The target is a DUF192 domain-containing protein from Actinomycetota.

Target sequence: MGEQINSRPRRFRDQPRAEVWGRRVPVAQSRRARLLGLALLDRRIAGAGLLLPGCRSVHTFGMRFPLDLVFLDCNLRAVSLRRAVPPGRVAFERRAQAVLELPVGETTPHGGP

Starting binder: PPDDEYDPEIDALIRRIAASPEFRRTARAALRRLRRLDPDADGDEYSPGIVLLERVERYLRAQ

A model of the two together, with the target as the first chain:
Amino acid sequence: MGEQINSRPRRFRDQPRAEVWGRRVPVAQSRRARLLGLALLDRRIAGAGLLLPGCRSVHTFGMRFPLDLVFLDCNLRAVSLRRAVPPGRVAFERRAQAVLELPVGETTPHGGP
Amino acid sequence: PPDDEYDPEIDALIRRIAASPEFRRTARAALRRLRRLDPDADGDEYSPGIVLLERVERYLRAQ
Repeated sequence: MGEQINSRPRRFRDQPRAEVWGRRVPVAQSRRARLLGLALLDRRIAGAGLLLPGCRSVHTFGMRFPLDLVFLDCNLRAVSLRRAVPPGRVAFERRAQAVLELPVGETTPHGGP
Repeated sequence: PPDDEYDPEIDALIRRIAASPEFRRTARAALRRLRRLDPDADGDEYSPGIVLLERVERYLRAQ
């Protein structure tokens, strides 16, 4: 189990996928996926993002990297954007019907310290 | 049985948050603020942040 490329986040293997803003991301529908979100994951294996339906608020506790948070209405249009939210925060948008979490930070190409 | 199912990843998350100095400074304020800002979410599946932070506080009180 040394290969990072073969270790996709297993956390969301049983969750549906959706295309949002040209990205294919998991949709956190189960209670487990919603509680965990992207917490504890290394940036390199967090994937392209995560959609949290039915939410107007999110937390970043347990994150290892910052997140862009896109609050979406029922038409999947952005009503608010919070960029580079650090770990250990909460964010809320009254008009939101879903939140799209996008990892921030560079993926290391492994040759670059 | 309600939430008797043990999940090692959720437990690890709770313990990681509980051990964080940053969280200890901000957790009560964050939970209180989130409950005020999102009153309709009142602890069900629609507010996983409230649920998680309440479980962290319970863990901390049991120490």

Every structure and binding outcome described here is computed, not measured.

The first step makes two swaps in the binder, L13R and A30P. L13, in the first helix, rests against the target's L36, A39 and L40, while A30, in the second, meets its F61 and V90. Together, the swaps give a predicted affinity that is severely compromised. The model finds no reliable placement for the binder. A charge among greasy side chains and a proline within a helix are both plausible causes. The starting design remains the template, the binder each new step builds on.

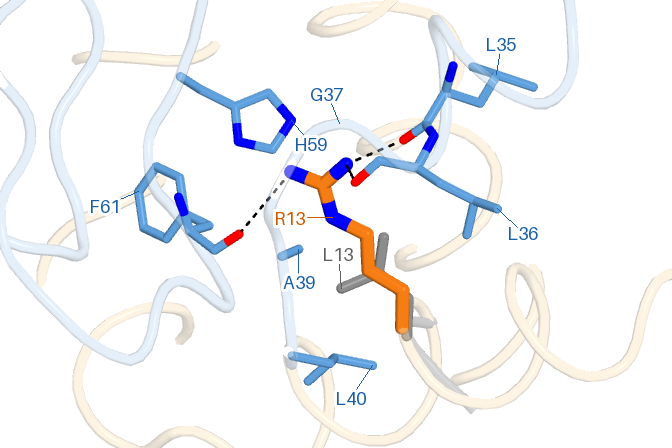
L13R near the target's L36, A39 and L40, with the old side chain gray, the new one orange and target residues blue. Throughout, dashed lines are the polar contacts of just the one model drawn; the description keeps to bonds found in a majority of the models.

Next come L13V, R16Q, P48I and V51L. Besides L13's hydrophobic patch, these involve the target's L40 and R64 near R16, its R34, L35 and C55 against third-helix P48, and its L35 against V51. Following these swaps, the binder is predicted to bind much more weakly. V13 loses the target's A39, I48 keeps only R34, and L51 just grazes L35, suggesting a poorer fit despite the added hydrophobic bulk at 48 and 51.

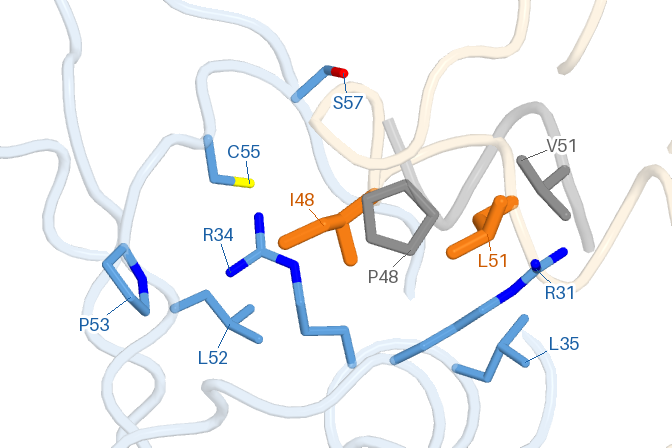
P48I and V51L beside the target's R34, L35 and C55.

F23H changes a second-helix residue that leans on the target's F61. The variant's modelled interaction gains strength over the template. Histidine keeps F61 and adds the target's G88, while the binder's L13 shifts from L40 to F61. A smaller, more polar ring may better suit this spot beside loop backbone. F23H is carried forward.

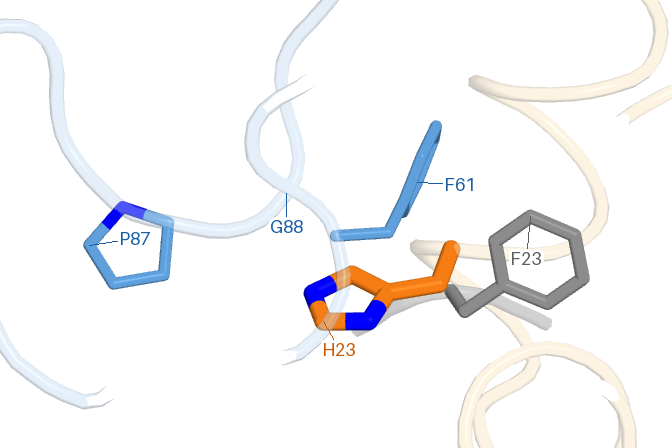
F23H with the target's F61, P87 and G88.

Step four combines I10V, A27I, Y46L and P48D. I10 touches the target's R32, L35 and L36, A27 its F61, and P48 its R34, while loop residue Y46 skims R34, G54 and C55. The substitutions reduce predicted affinity. D48 forms a salt bridge with the target's R34, but V10 loses R32 and L46 has no lasting contact. The new charge pair evidently cannot offset the rest, and the template stands.

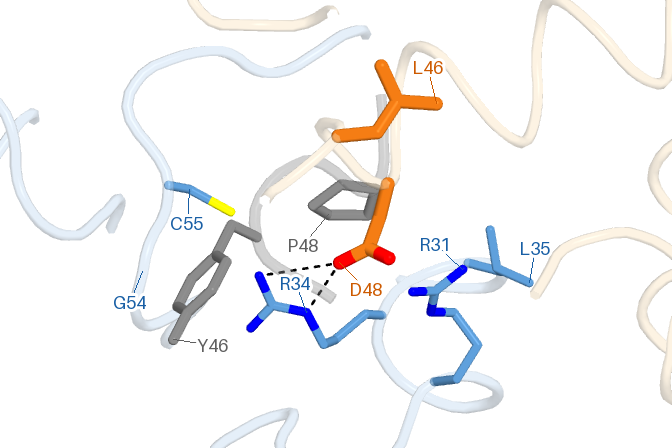
P48D and Y46L near the target's R34, G54 and C55.

E45A removes a loop glutamate involved in a backbone hydrogen bond with the target's R34. It yields a binder expected to grip about as firmly as the template. A45 only brushes the target's G54, so that bond seems dispensable. The swap is not kept.

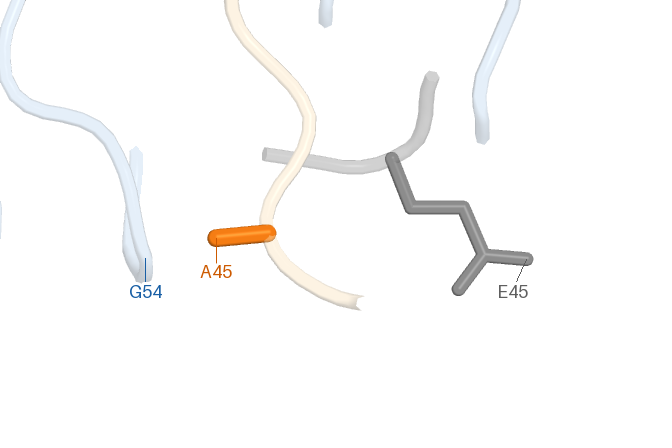
E45A near the target's G54, with the old binder laid onto the new pose.

G43S alters a glycine in the same loop with no stable target contact. Introduced into the binder, it leaves computed affinity roughly conserved. Serine finds no partner either, which probably explains the indifference, and G43 stays.

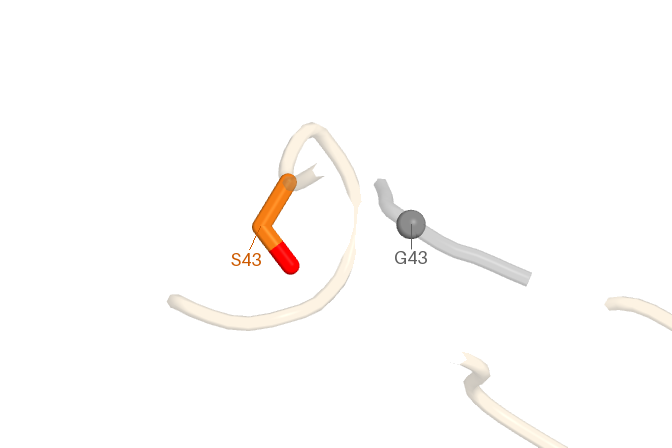
G43S, with no target residue close enough to draw.

Step seven pairs R16K with Y46P. R16 now lies lightly against the target's L40 and G62, and Y46 against its R34, G54 and C55. Following the swaps, the binder is predicted to bind more strongly. K16 settles on the target's G62, and the binder's P39 reaches R56. P46 makes no steady contact, so any benefit from it may come from stiffening the loop. Both swaps join the template.

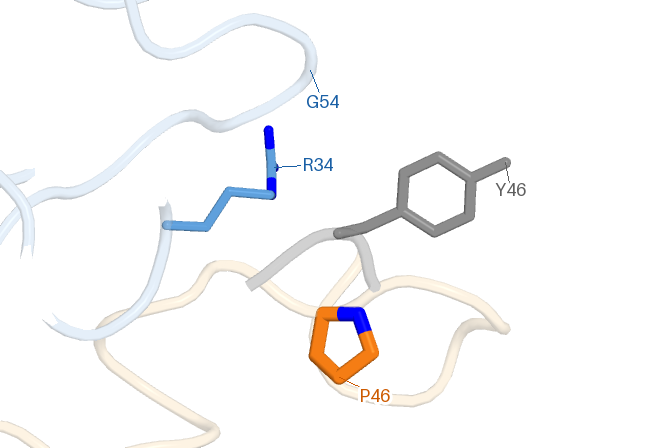
Y46P near the target's R34 and G54.

D7Y and L34A replace an aspartate salt-bridged to the target's R32 and a second-helix leucine nestled against its S57 and F92. The modelled interaction loses a great deal of strength. Y7 still touches R32 but cannot pair with its charge, A34 loses contact, and the binder's P39 and D40 let go of the target's R56. Either swap could be responsible.

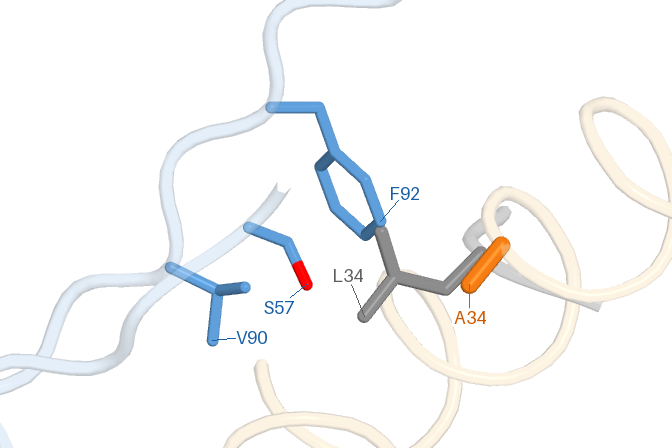
L34A with the target's S57, V90 and F92.

Step nine tries K16R, T26V, A30R and P48K. The old residues contact the target at G62 (K16), F61 (T26), V90 (A30), and R34, L35 and C55 (P48). These substitutions sharply reduce predicted affinity, even though K48 gains a salt bridge to the target's E101. It also gives up L35 and C55, while R30 puts a long, charged chain against V90. Extra positive charge may be unwelcome on this arginine-rich surface.

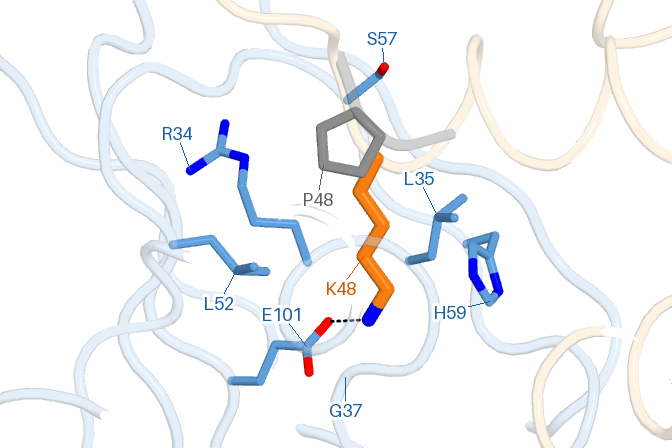
P48K among the target's R34, L35, H59 and E101.

Then come D3Y, I10M, A30M and P39D. D3, near the binder's N-terminus, has no regular partner; I10 meets the target's R32, L35 and L36, A30 its V90, and P39 its R56. The resulting binder is expected to grip far less firmly. Both methionines retain their neighbors, but D39 loses R56, and the binder's L13 and T26 slip off the target's F61. The longer side chains may be nudging the helices out of place.

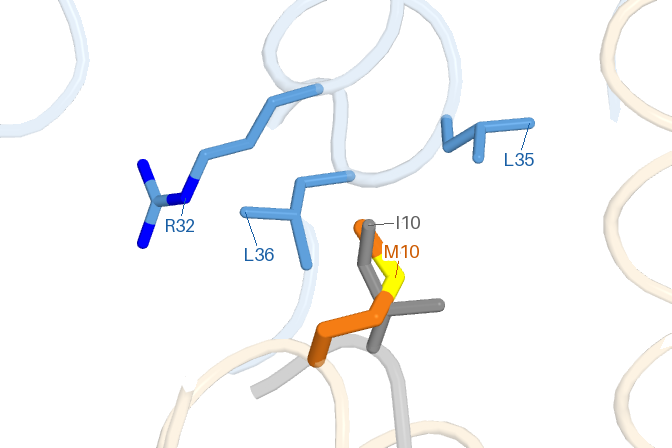
I10M against the target's R32, L35 and L36.

Step eleven brings D3S, R33G, L34F and D40Y. D3 is free, R33 grazes the target's F92, L34 touches its S57 and F92, and loop residue D40 forms a salt bridge with its R56. Together, these give a badly compromised predicted affinity. F34 trades F92 for V90, and Y40 hardly reaches R56. The lost charge pair is a likely cost, and glycine may also loosen the second helix.

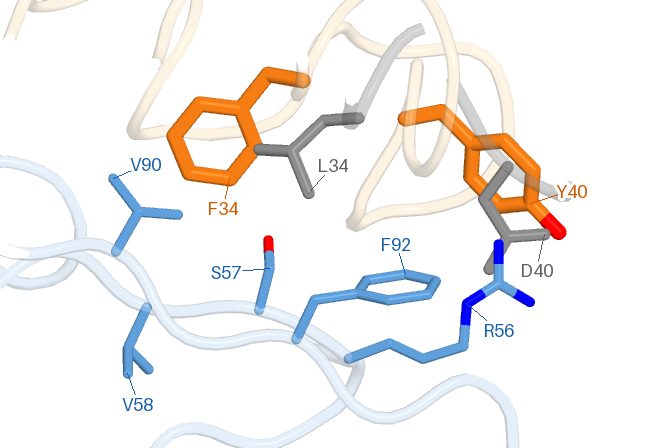
L34F and D40Y near the target's R56, S57, V90 and F92.

Y6P, A41G, P46Y and S47A all fall in binder loops. Only S47 has steady contacts, touching the target's C55 and hydrogen-bonding to S57 and the R56 backbone. Following these swaps, the binder is predicted to bind more weakly. Alanine lacks the hydroxyl for such bonds, Y46 makes only glancing contacts, and the binder's P39 and D40 lose R56, suggesting a less well anchored loop.

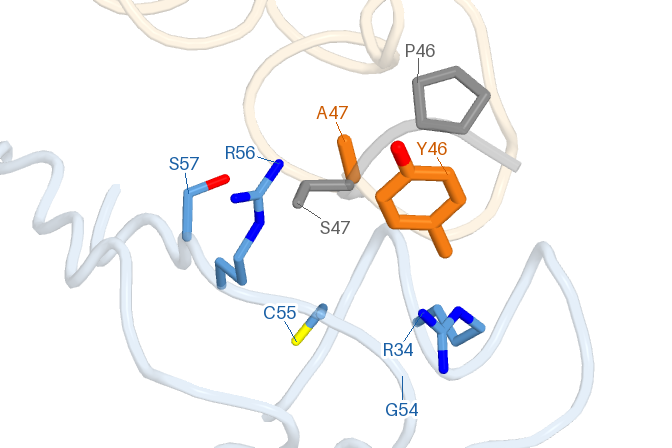
S47A and P46Y beside the target's C55, R56 and S57.

Step thirteen makes D3I, T26N, L34V and P48L. D3 is unengaged, while T26 meets the target's F61, L34 its S57 and F92, and P48 its R34, L35 and C55. The computed interaction falls far below the template's strength. N26 scarcely meets F61, V34 keeps only F92, and L48 only R34. Every replacement of P48 has come in a losing combination, hinting that compact proline fits best, though none tests it alone.

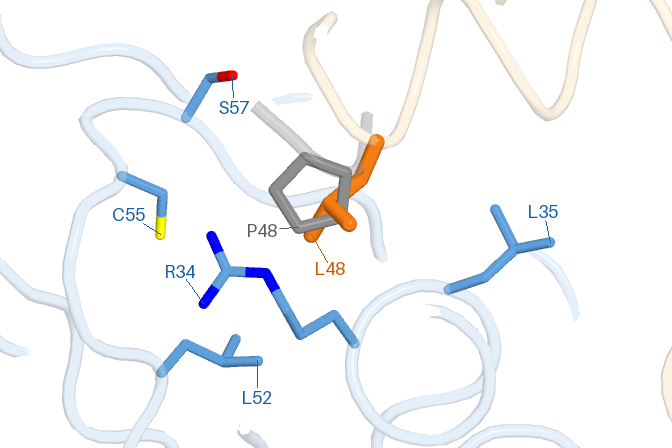
P48L near the target's R34, L35 and C55.

D3Y now appears by itself, at that unengaged position. The substitution is about neutral for predicted affinity. Tyrosine reaches the target's R31 to no apparent benefit and is not kept. The loss in step ten therefore probably came from the other swaps.

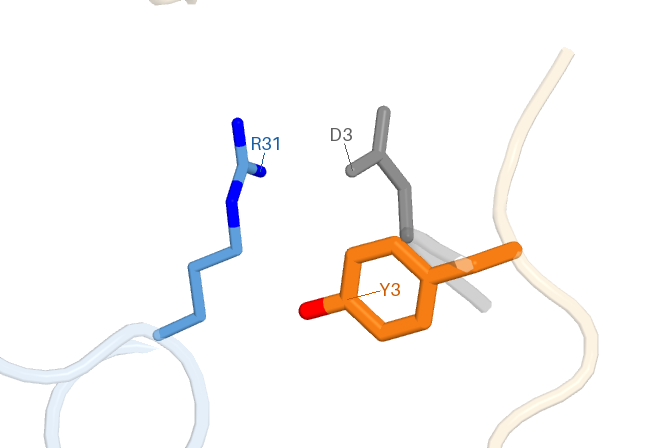
D3Y beside the target's R31.

Step fifteen combines K16E, H23Q, R33H and G49L. K16 touches the target's G62 and H23 its F61 and G88, while R33 skims its F92 and third-helix G49 its H59. This yields a binder expected to grip more firmly. E16 forms a salt bridge with the target's R64, which the starting arginine faced with like charge. Q23 keeps its neighbors and adds a hydrogen bond to the G62 backbone, and L49 fills space against H59. H33 makes no steady contact, and the binder's L34 leaves S57 and F92. The new contacts plausibly share the credit, and all four swaps enter the template.

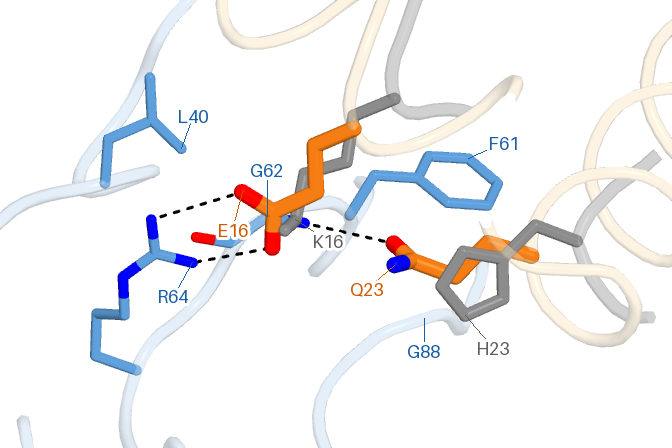
H23Q and K16E with the target's F61, G62, R64 and G88.

P46Y, on its own, replaces a proline that just brushes the target's R31. Introduced into the binder, it compromises predicted affinity. Tyrosine only skims the target's R34, G54 and C55, while the binder's Q23 loses its hydrogen bond and A27 and P39 lose contacts. This supports the idea that proline helps by shaping the loop, and P46 stays.

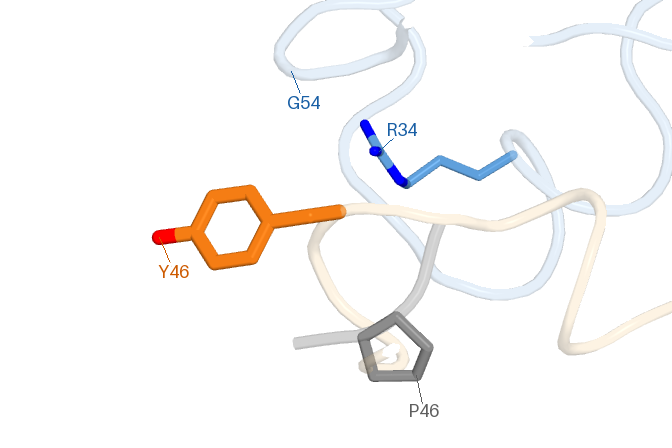
P46Y near the target's R34 and G54, with the old binder laid onto the new pose.

D3E lengthens the still unpartnered aspartate near the N-terminus. Following it, the binder is predicted to bind about as strongly as before. E3 makes a salt bridge with the target's R31, but a pairing on a presumably mobile tail may be worth little. The template is unchanged.

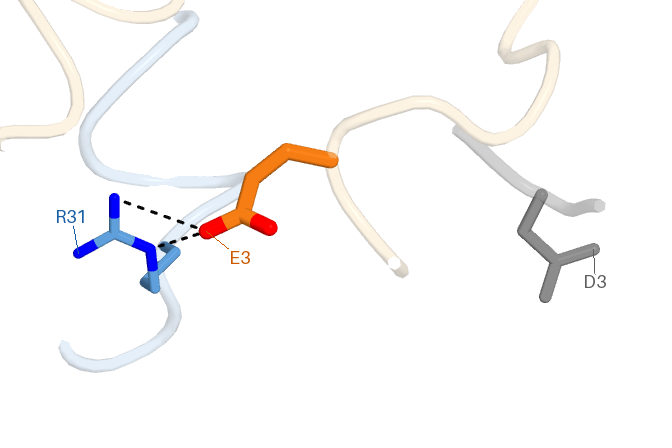
D3E beside the target's R31, with the old binder laid onto the new pose.

A27S and E45A change an alanine against the target's F61 and a glutamate now salt-bridged to its R31. The modelled interaction keeps roughly the template's strength. S27 still meets F61, while A45 loses contact, again suggesting that R31 matters little. Neither swap is kept.

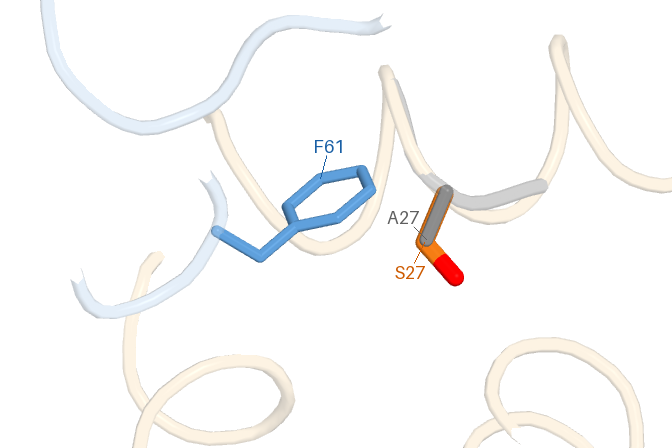
A27S against the target's F61.

The best design is the template from step fifteen, predicted to bind far better than the start, with a confidently modelled interface. Its net changes are R16E, F23Q, R33H, Y46P and G49L.

Final binder: PPDDEYDPEIDALIREIAASPEQRRTARAALRHLRRLDPDADGDEPSPLIVLLERVERYLRAQ

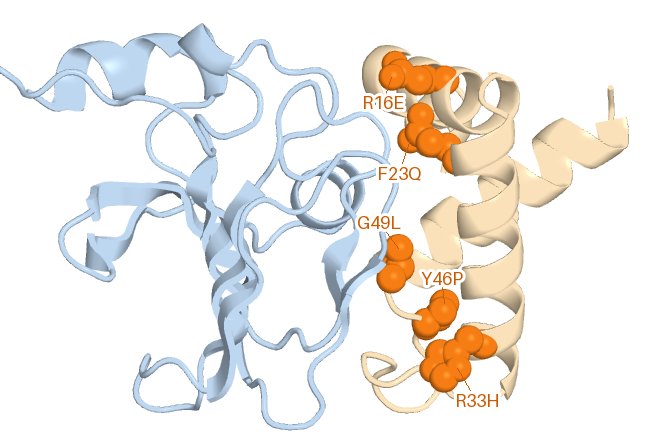
The final complex, with the target pale blue, the binder pale orange and side chains that differ from the start as orange spheres.

The predictions favor a binder that surrounds the target's F61, here with L13, I17, Q23, T26, A27 and L53, and covers its L35 and L36 with I10, P48 and L52. Position 23 does best with a polar side chain able to bond to the target's loop backbone. They also favor leucine at 49 against the target's H59, a small residue at 30 against its V90, and proline at 46 in the binder's loop. Acidic residues suit the target's arginines: D7 and E9 at R32, E9 also at R11, E16 at R64, and D40 beside R56.

Added positive charge, bulk or proline at 30, and replacements of L13, L34 or P48 look best avoided, although that evidence comes from combined swaps. Tyrosine at 46 lowers predicted affinity on its own, and extra contacts with the target's R31 bring no clear predicted gain.